# Fitting an antibody to a WXG100 helical surface

Exposed helices pose a mixed chemical problem: charged and polar side chains lie beside hydrophobic ones, so a binder must cover nonpolar surface while replacing the hydrogen bonds that buried polar groups once made with water. Here the helices belong to a bacterial WXG100 family type VII secretion target, and the binder is an antibody Fv. All structures and outcomes below are computed predictions, not laboratory measurements.

Target sequence: MAKAIMDPEDVRNFANELGRIHDELQQNLTNLQAKFSALGETWEDQEHEKFAEEFRAGVKGLKRFLEFAGKQVPFLLRKAQRIEDYLKQR

Starting design: VH: EVQLLESGGGLVQPGGSLRLSCAASGFIVFLYAMSWVRQAPGKGLEWVSSIGGLGQSTYYADSVKGRFTISRDNSKNTLYLQMNSLRAEDTAVYYCARISLLGTGDPDDEDVWGQGTTVTVSS VL: QAVLTQPASLSASPGASASLTCTLRSGSGAVIVIVYWYQQKPGSPPQYLLRYAGKSFSQQGSGVPSRFSGSKDASANAGILLISGLQSEDEADYYCMIWHNDSLVFGGGTKLTVL

Computed backbone of the complex, before any changes:
Amino acid sequence: MAKAIMDPEDVRNFANELGRIHDELQQNLTNLQAKFSALGETWEDQEHEKFAEEFRAGVKGLKRFLEFAGKQVPFLLRKAQRIEDYLKQR
Amino acid sequence: EVQLLESGGGLVQPGGSLRLSCAASGFIVFLYAMSWVRQAPGKGLEWVSSIGGLGQSTYYADSVKGRFTISRDNSKNTLYLQMNSLRAEDTAVYYCARISLLGTGDPDDEDVWGQGTTVTVSS
Amino acid sequence: QAVLTQPASLSASPGASASLTCTLRSGSGAVIVIVYWYQQKPGSPPQYLLRYAGKSFSQQGSGVPSRFSGSKDASANAGILLISGLQSEDEADYYCMIWHNDSLVFGGGTKLTVL
Repeated sequence: MAKAIMDPEDVRNFANELGRIHDELQQNLTNLQAKFSALGETWEDQEHEKFAEEFRAGVKGLKRFLEFAGKQVPFLLRKAQRIEDYLKQR
Repeated sequence: EVQLLESGGGLVQPGGSLRLSCAASGFIVFLYAMSWVRQAPGKGLEWVSSIGGLGQSTYYADSVKGRFTISRDNSKNTLYLQMNSLRAEDTAVYYCARISLLGTGDPDDEDVWGQGTTVTVSS
Repeated sequence: QAVLTQPASLSASPGASASLTCTLRSGSGAVIVIVYWYQQKPGSPPQYLLRYAGKSFSQQGSGVPSRFSGSKDASANAGILLISGLQSEDEADYYCMIWHNDSLVFGGGTKLTVL
């Protein structure tokens, strides 16, 4: 049973998509925070502040995921290059 | 600590090209969008361009679209601005900035500006 | 197409208060929600002061004195930077900024003179 060799172009496509999603998540969260802040102008009570605390906590957790994802992109691109180098050395 | 250091400014003729660099340190650079903001002599701040943390989203002011290209090399923690077809009105101090639009409440996410690098476009 | 307008200059006495306005006008009728404020002294880069984002999402810059505060006037569609207990060191240029339609938009700046 032979091991499959990953297609370096598929690895690159996945790494680039992960990078795109990383950037989009940060942008979408910024937009969402602005909309939530606008609600606070008419919704000012303990429930709004509790929601804001949970929003900030969620953002912190997502930063950990974004840190993980950002580390994987250069790793995956480097791996794709090594596979291409191997395939050239027949 | 968090530092941003611009370089690559200088004197150039109209129609010329210049590449600015911004060396970033003291934080996890790929987690942050980065921006270039310029200030002409005696004038206010003008946004030039921004780029997402992993470089997949780029944004430009109308005044520079098609002439300037923002990029980043996260392996070197460096932000770039390639400026082509330079005009006299591009003369300014160019600041690299980490402008964090997402309010996390974390002081480590606060906006940071570099010291600037001067670009002079004159014939 | 959004424009932030700030008065070009403002003067106030030491110990008094200064109210710096930042008015948003746009063709789309956008309203100001979150406003960033920066201080710039001659020969120096801008420095972050604070963001005003209502009660829950506002954030004072580290080391920025509590006499600096943000608010907004919804009827005027304007952000406001209030500096109370003015000191000579507060003499500087002050810029507001918003994010609008994938762009950062800066105001023209206000030169604050403390006489």

Numbering runs sequentially along each chain, and binder residues are marked heavy or light. Each design is made from, and compared with, the best design so far.

## 1. Heavy 103

What does G to E at position 103 in heavy CDR-H3 do?

Prediction: Affinity is about the same, so glycine stays. Glutamate keeps the backbone hydrogen bond to target Q33 and adds a salt bridge to target R56. Light R51 loses its hydrogen bond to target Q33, which may offset the gain.

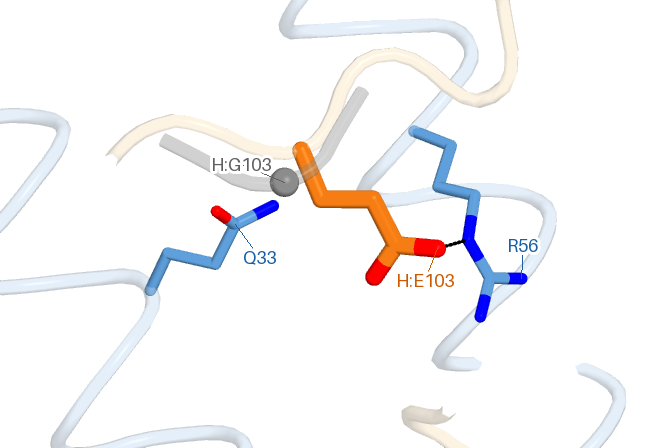
Heavy G to E at position 103 beside target Q33 and R56, with the old residue gray, the new one orange and the target blue. The close-ups each come from a single predicted structure, whose polar contacts are dashed; a bond that most other predictions lack is treated as absent in the text.

## 2. Light 51 and 57

How do R to G at position 51 in the light framework and F to E at position 57 in light CDR-L2 fare?

Prediction: Predicted binding is far weaker, and both are dropped. Light R51 originally hydrogen-bonds to target Q33, while light F57 rests against target Q33, F36, S37, A52 and F55. The variant cannot be placed reliably, but a carboxylate plausibly suits that partly aromatic patch poorly.

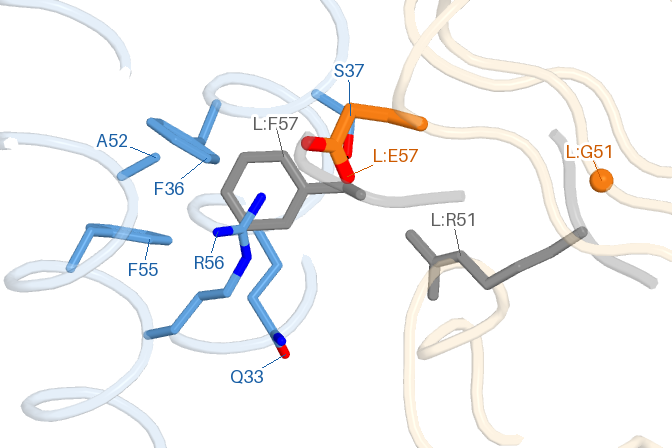
Light R to G at position 51 and F to E at position 57, with target Q33, F36 and F55.

## 3. Heavy 30 and light 57

What follows from F to E at position 30 in heavy CDR-H1 with F to K at light position 57?

Prediction: The pair is expected to reduce affinity and is set aside. Heavy F30 normally covers target E67, G70 and K71. Both substitutions trade a packing ring for a charge, a possible cause, though the new binding geometry is uncertain.

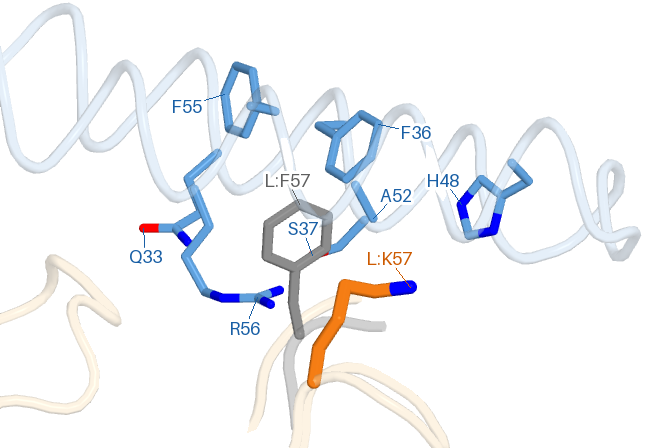
Light F to K at position 57, with target F36, A52 and F55.

## 4. Heavy 28 and 102

What about I to Y at position 28 in heavy CDR-H1 with L to Q at position 102 in heavy CDR-H3?

Prediction: Predicted affinity decreases sharply, so neither is kept. Beforehand, heavy I28 touches target E67, and heavy L102 sits against target L29, Q33 and V59. A polar amide may suit the latter, largely hydrophobic site poorly, but there is no dependable structure to confirm this.

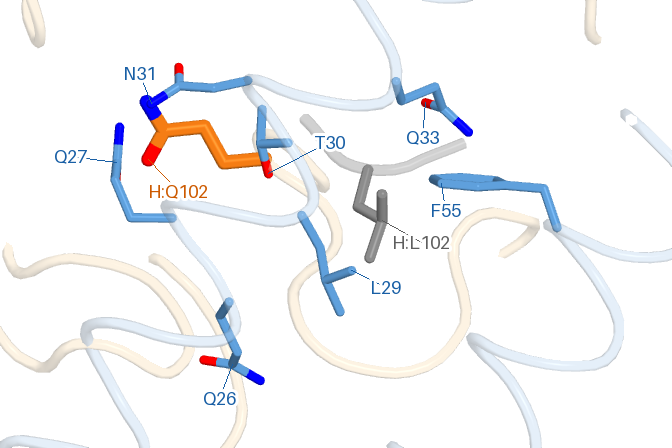
Heavy L to Q at position 102, overlaid on the earlier design's pose near target L29, T30 and Q33.

## 5. Heavy 54 and 56

How does heavy CDR-H2 respond to L to F at position 54 and Q to F at position 56?

Prediction: The design is predicted to bind more tightly, and both substitutions carry forward. Heavy F54 keeps leucine's contacts with target G19, H22 and G70 and also reaches V73. Heavy F56 adds target N16 to G19 and R20. Both retain backbone hydrogen bonds to target D23.

Target glycines leave helix surface open for broad rings, and that packing may outweigh the hydrogen bonds lost from heavy S57 to target D23 and from light S56 to target E49.

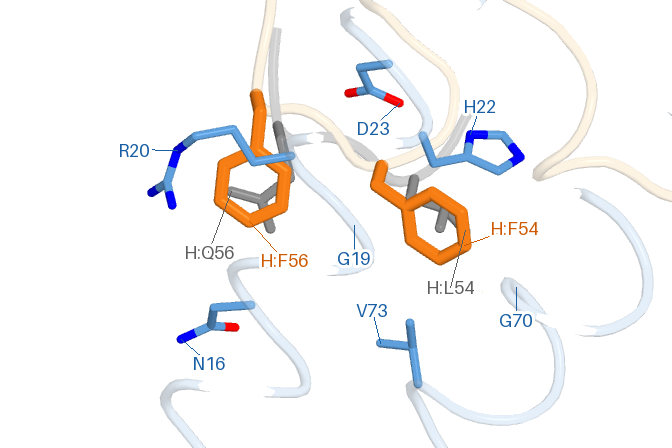
Heavy L to F at position 54 and Q to F at position 56, with target N16, G19, D23 and V73.

## 6. Light 102

Does D to N at position 102 in light CDR-L3 matter?

Prediction: Affinity holds about level, and aspartate remains. The amide turns a glancing contact with target Q27 into a hydrogen bond, perhaps worth little more than a bond to water.

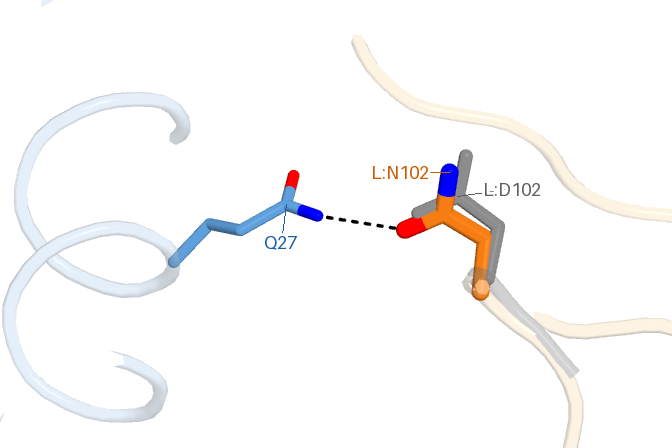
Light D to N at position 102 beside target Q27.

## 7. Heavy 52

What comes of G to S at position 52 in heavy CDR-H2?

Prediction: Predicted affinity increases, making this the best design so far. Glycine only grazes target D23, whereas serine packs against it and forms a hydrogen bond. A small hydroxyl likely complements this carboxylate without crowding it. Elsewhere, heavy F56 gains contact with target D23 and light K72 packs against target E41, while light S56 loses its bond to target H48.

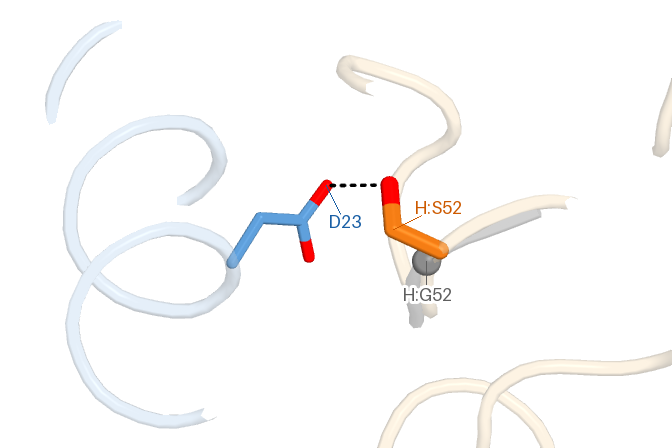
Heavy G to S at position 52 beside target D23.

## 8. Light 33 and 54

How do V to S at position 33 in light CDR-L1 and G to L at position 54 in light CDR-L2 fare?

Prediction: Predicted binding is stronger, and both are kept. Light S33 exchanges valine's packing against target S37 and A38 for contact with A34 and a backbone hydrogen bond to S37. Light L54 reaches target F36, G40 and H48, where glycine has no lasting contact. Covering that patch plausibly helps, but the substitutions are not tested apart, and heavy-chain packing also shifts.

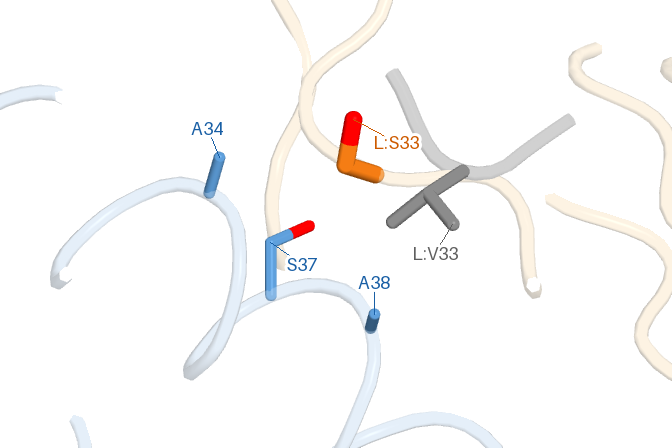
Light V to S at position 33, with target A34, S37 and A38.

## 9. Heavy 53 and light 53

What happens with G to N at position 53 in heavy CDR-H2 and A to S at position 53 in light CDR-L2?

Prediction: The design is inferior by the score and is dropped. Heavy N53 touches target H22 but gives up glycine's backbone hydrogen bond to target D23, and heavy L31 loses its bond to target Q26. Light S53 still bonds to target S37, as alanine's backbone does. Disturbed heavy-loop geometry is one possible cause.

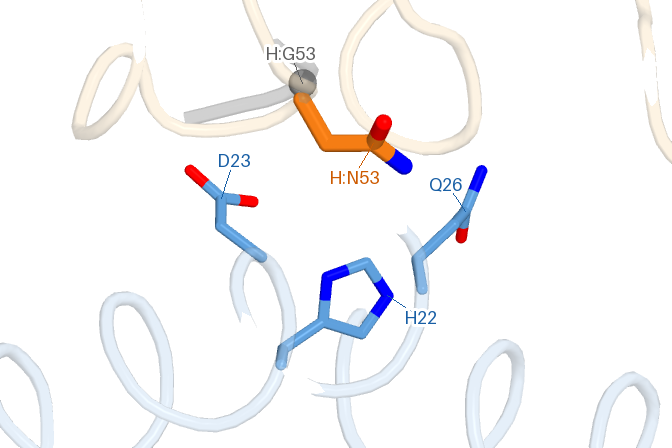
Heavy G to N at position 53, with target H22, D23 and Q26.

## 10. Light 32 and 99

What do I to T at position 32 in light CDR-L1 and W to T at position 99 in light CDR-L3 do?

Prediction: Binding is essentially unchanged, and neither is adopted. Light position 32 only skims the target either way. Light T99 loses tryptophan's hydrogen bond to target N31 and merely brushes A34. Heavy G53 also loses its bond to target D23, so the contacts do not explain the tie.

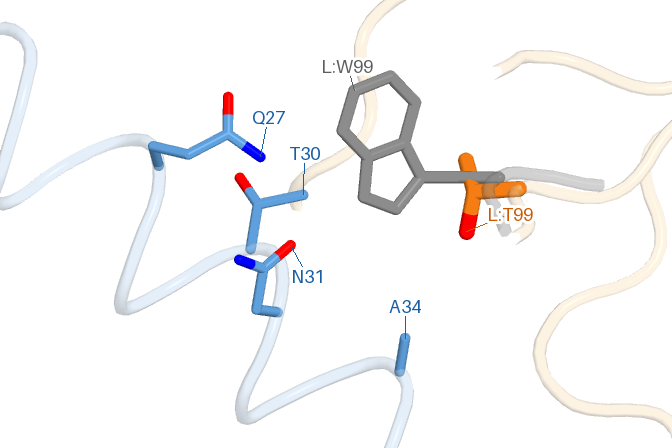
Light W to T at position 99, with target N31 and A34.

## 11. Heavy 54 and 102

What results from F to K at position 54 and L to H at position 102, both heavy?

Prediction: The design is predicted to bind far more weakly and is discarded. Heavy K54 keeps most of the ring's neighbours but loses target H22. Heavy H102 loses target L29 and V59, although its backbone bonds to Q33. Backbone bonds from heavy G53 and G103 also vanish. Both sites probably prefer nonpolar side chains, though their effects cannot be separated.

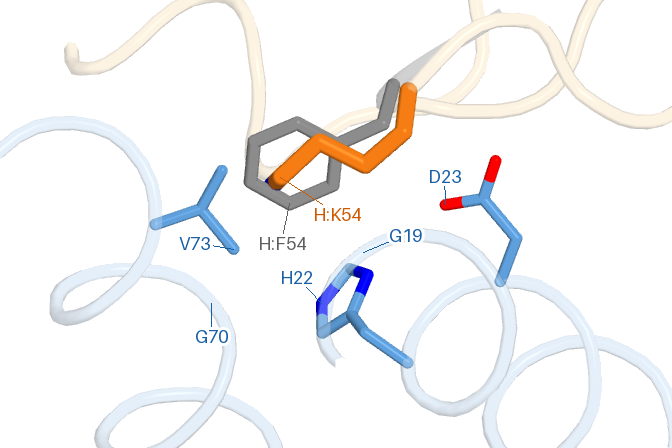
Heavy F to K at position 54, with target G19, H22, G70 and V73.

## 12. Heavy 59

Does Y to F at position 59 in heavy CDR-H2 matter?

Prediction: The designs are comparable by the score, so tyrosine stays. Removing the hydroxyl reduces a hydrogen bond with target Q27 to a faint contact, suggesting that this bond contributes little.

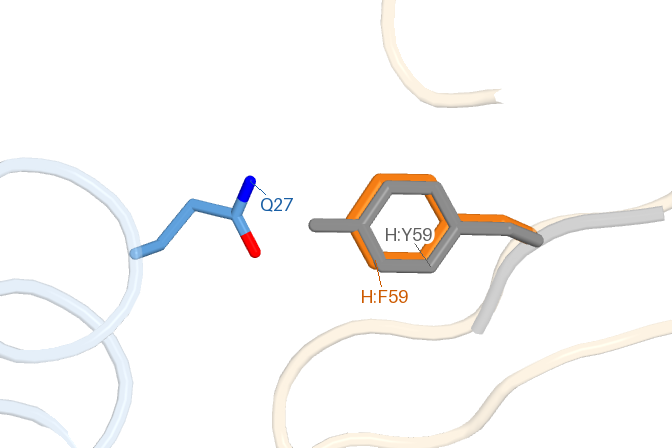
Heavy Y to F at position 59 beside target Q27.

## 13. Light 56

What about S to H at position 56 in light CDR-L2?

Prediction: Affinity hardly moves, and serine is retained. Serine hydrogen-bonds to target E49 and makes a backbone bond with target R56. Histidine instead leans against target E49, apparently an even trade.

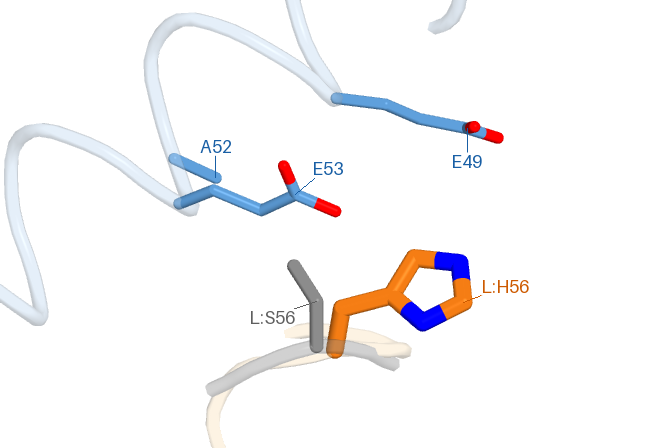
Light S to H at position 56, with target E49, A52 and E53.

## 14. Heavy 104 and light 53

How do T to Q at position 104 in heavy CDR-H3 and A to T at light position 53 fare?

Prediction: Binding is much the same, and neither carries forward. Heavy Q104 swaps packing against target V59, K60 and K63 for a hydrogen bond to target Q33, while light T53 preserves the backbone bond to target S37. Heavy G103 and light F57 lose contacts with target Q33, which may simply be changing partners.

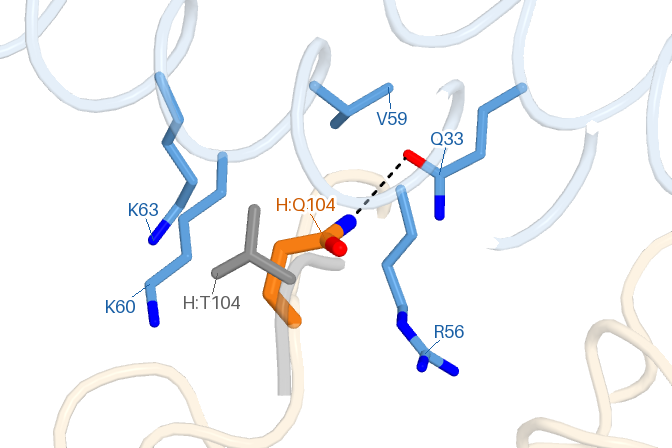
Heavy T to Q at position 104, with target Q33, V59, K60 and K63.

## 15. Heavy 52

What does S to L at heavy position 52 do?

Prediction: Predicted affinity decreases, so serine stays. Leucine touches target D23 and Q27, but its side chain cannot hydrogen-bond, and heavy F30 and L31 lose some packing. It probably shields the carboxylate from water without supplying a polar partner.

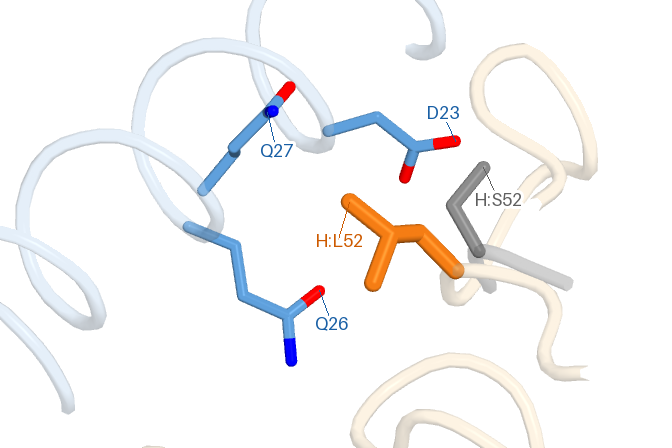
Heavy S to L at position 52, with target D23, Q26 and Q27.

## 16. Heavy 33 and 55

What follows from A to V at position 33 in heavy CDR-H1 and G to R at position 55 in heavy CDR-H2?

Prediction: The pair is expected to reduce affinity greatly and is dropped. Heavy V33 loses alanine's marginal contact with target Q26. Heavy R55 keeps the backbone bond to target D23, but heavy S52 loses both its bond and its packing there. Added bulk at either position may displace the loop.

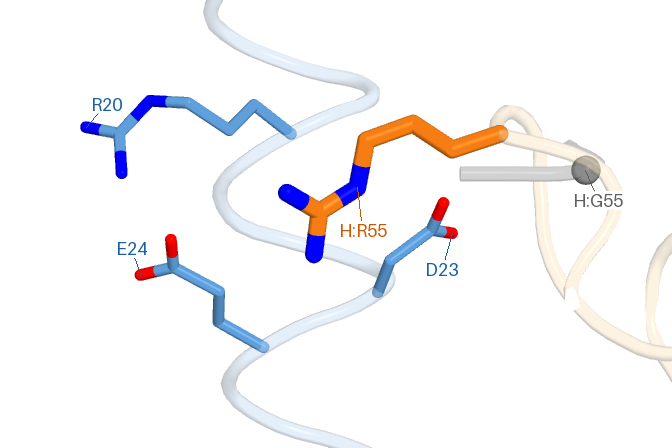
Heavy G to R at position 55, with target R20, D23 and E24.

## 17. Heavy 31 and 52

What comes of L to Q at position 31 in heavy CDR-H1 with S to H at heavy position 52?

Prediction: Predicted binding is much weaker, and neither is kept. Heavy Q31 loses leucine's backbone bond to target Q26 and its close packing against E67 and G70. Heavy H52 bonds to target Q27 instead of D23, and heavy G53 loses its bond to target D23 too. Both loops may contribute to the decline.

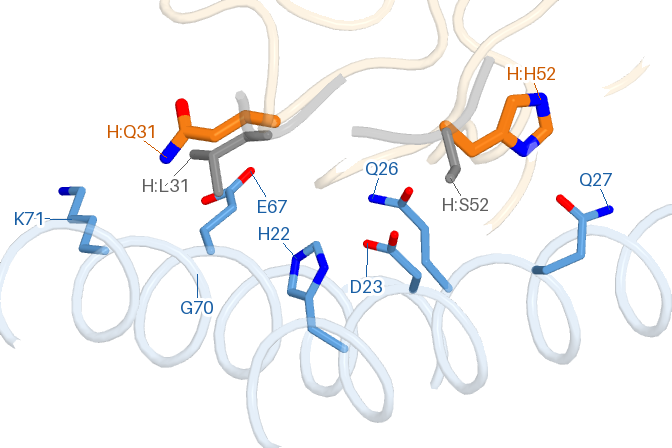
Heavy L to Q at position 31 and S to H at position 52, with target D23, Q26, Q27 and E67.

## What the predictions favor

Design 8 is the best overall, far superior to the start by the score. It combines heavy S52, F54 and F56 with light S33 and L54.

Final design: VH: EVQLLESGGGLVQPGGSLRLSCAASGFIVFLYAMSWVRQAPGKGLEWVSSISGFGFSTYYADSVKGRFTISRDNSKNTLYLQMNSLRAEDTAVYYCARISLLGTGDPDDEDVWGQGTTVTVSS VL: QAVLTQPASLSASPGASASLTCTLRSGSGAVISIVYWYQQKPGSPPQYLLRYALKSFSQQGSGVPSRFSGSKDASANAGILLISGLQSEDEADYYCMIWHNDSLVFGGGTKLTVL

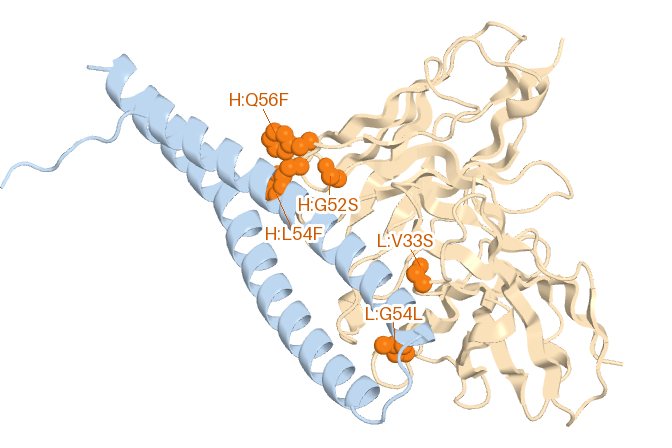
The whole final complex, with the target pale blue, the binder pale orange and side chains that differ from the start as orange spheres.

The predictions favor a heavy CDR-H2 loop that surrounds target D23 with backbone hydrogen bonds and a small hydroxyl. Serine at heavy 52 is the best-isolated preference, outranking both glycine and leucine. The favored loop keeps glycines at heavy 53 and 55 and lays aromatic rings at heavy 54 and 56 over the surface around target G19.

Elsewhere, paired substitutions suggest a preference for hydrophobic coverage: heavy F30 and L31 near target G70, heavy L102 against target L29 and V59, and light L54 and F57 around target F36. A small polar residue, light S33, sits beside target S37. Heavy D109 and light K72 form salt bridges with target K63 and E41, though their value is untested.

The predictions argue against charged or polar replacements at those hydrophobic positions, and against bulk at heavy 52, 53 or 55. Adding a hydrogen bond to target Q27 or a salt bridge to target R56 brings no clear gain in predicted affinity.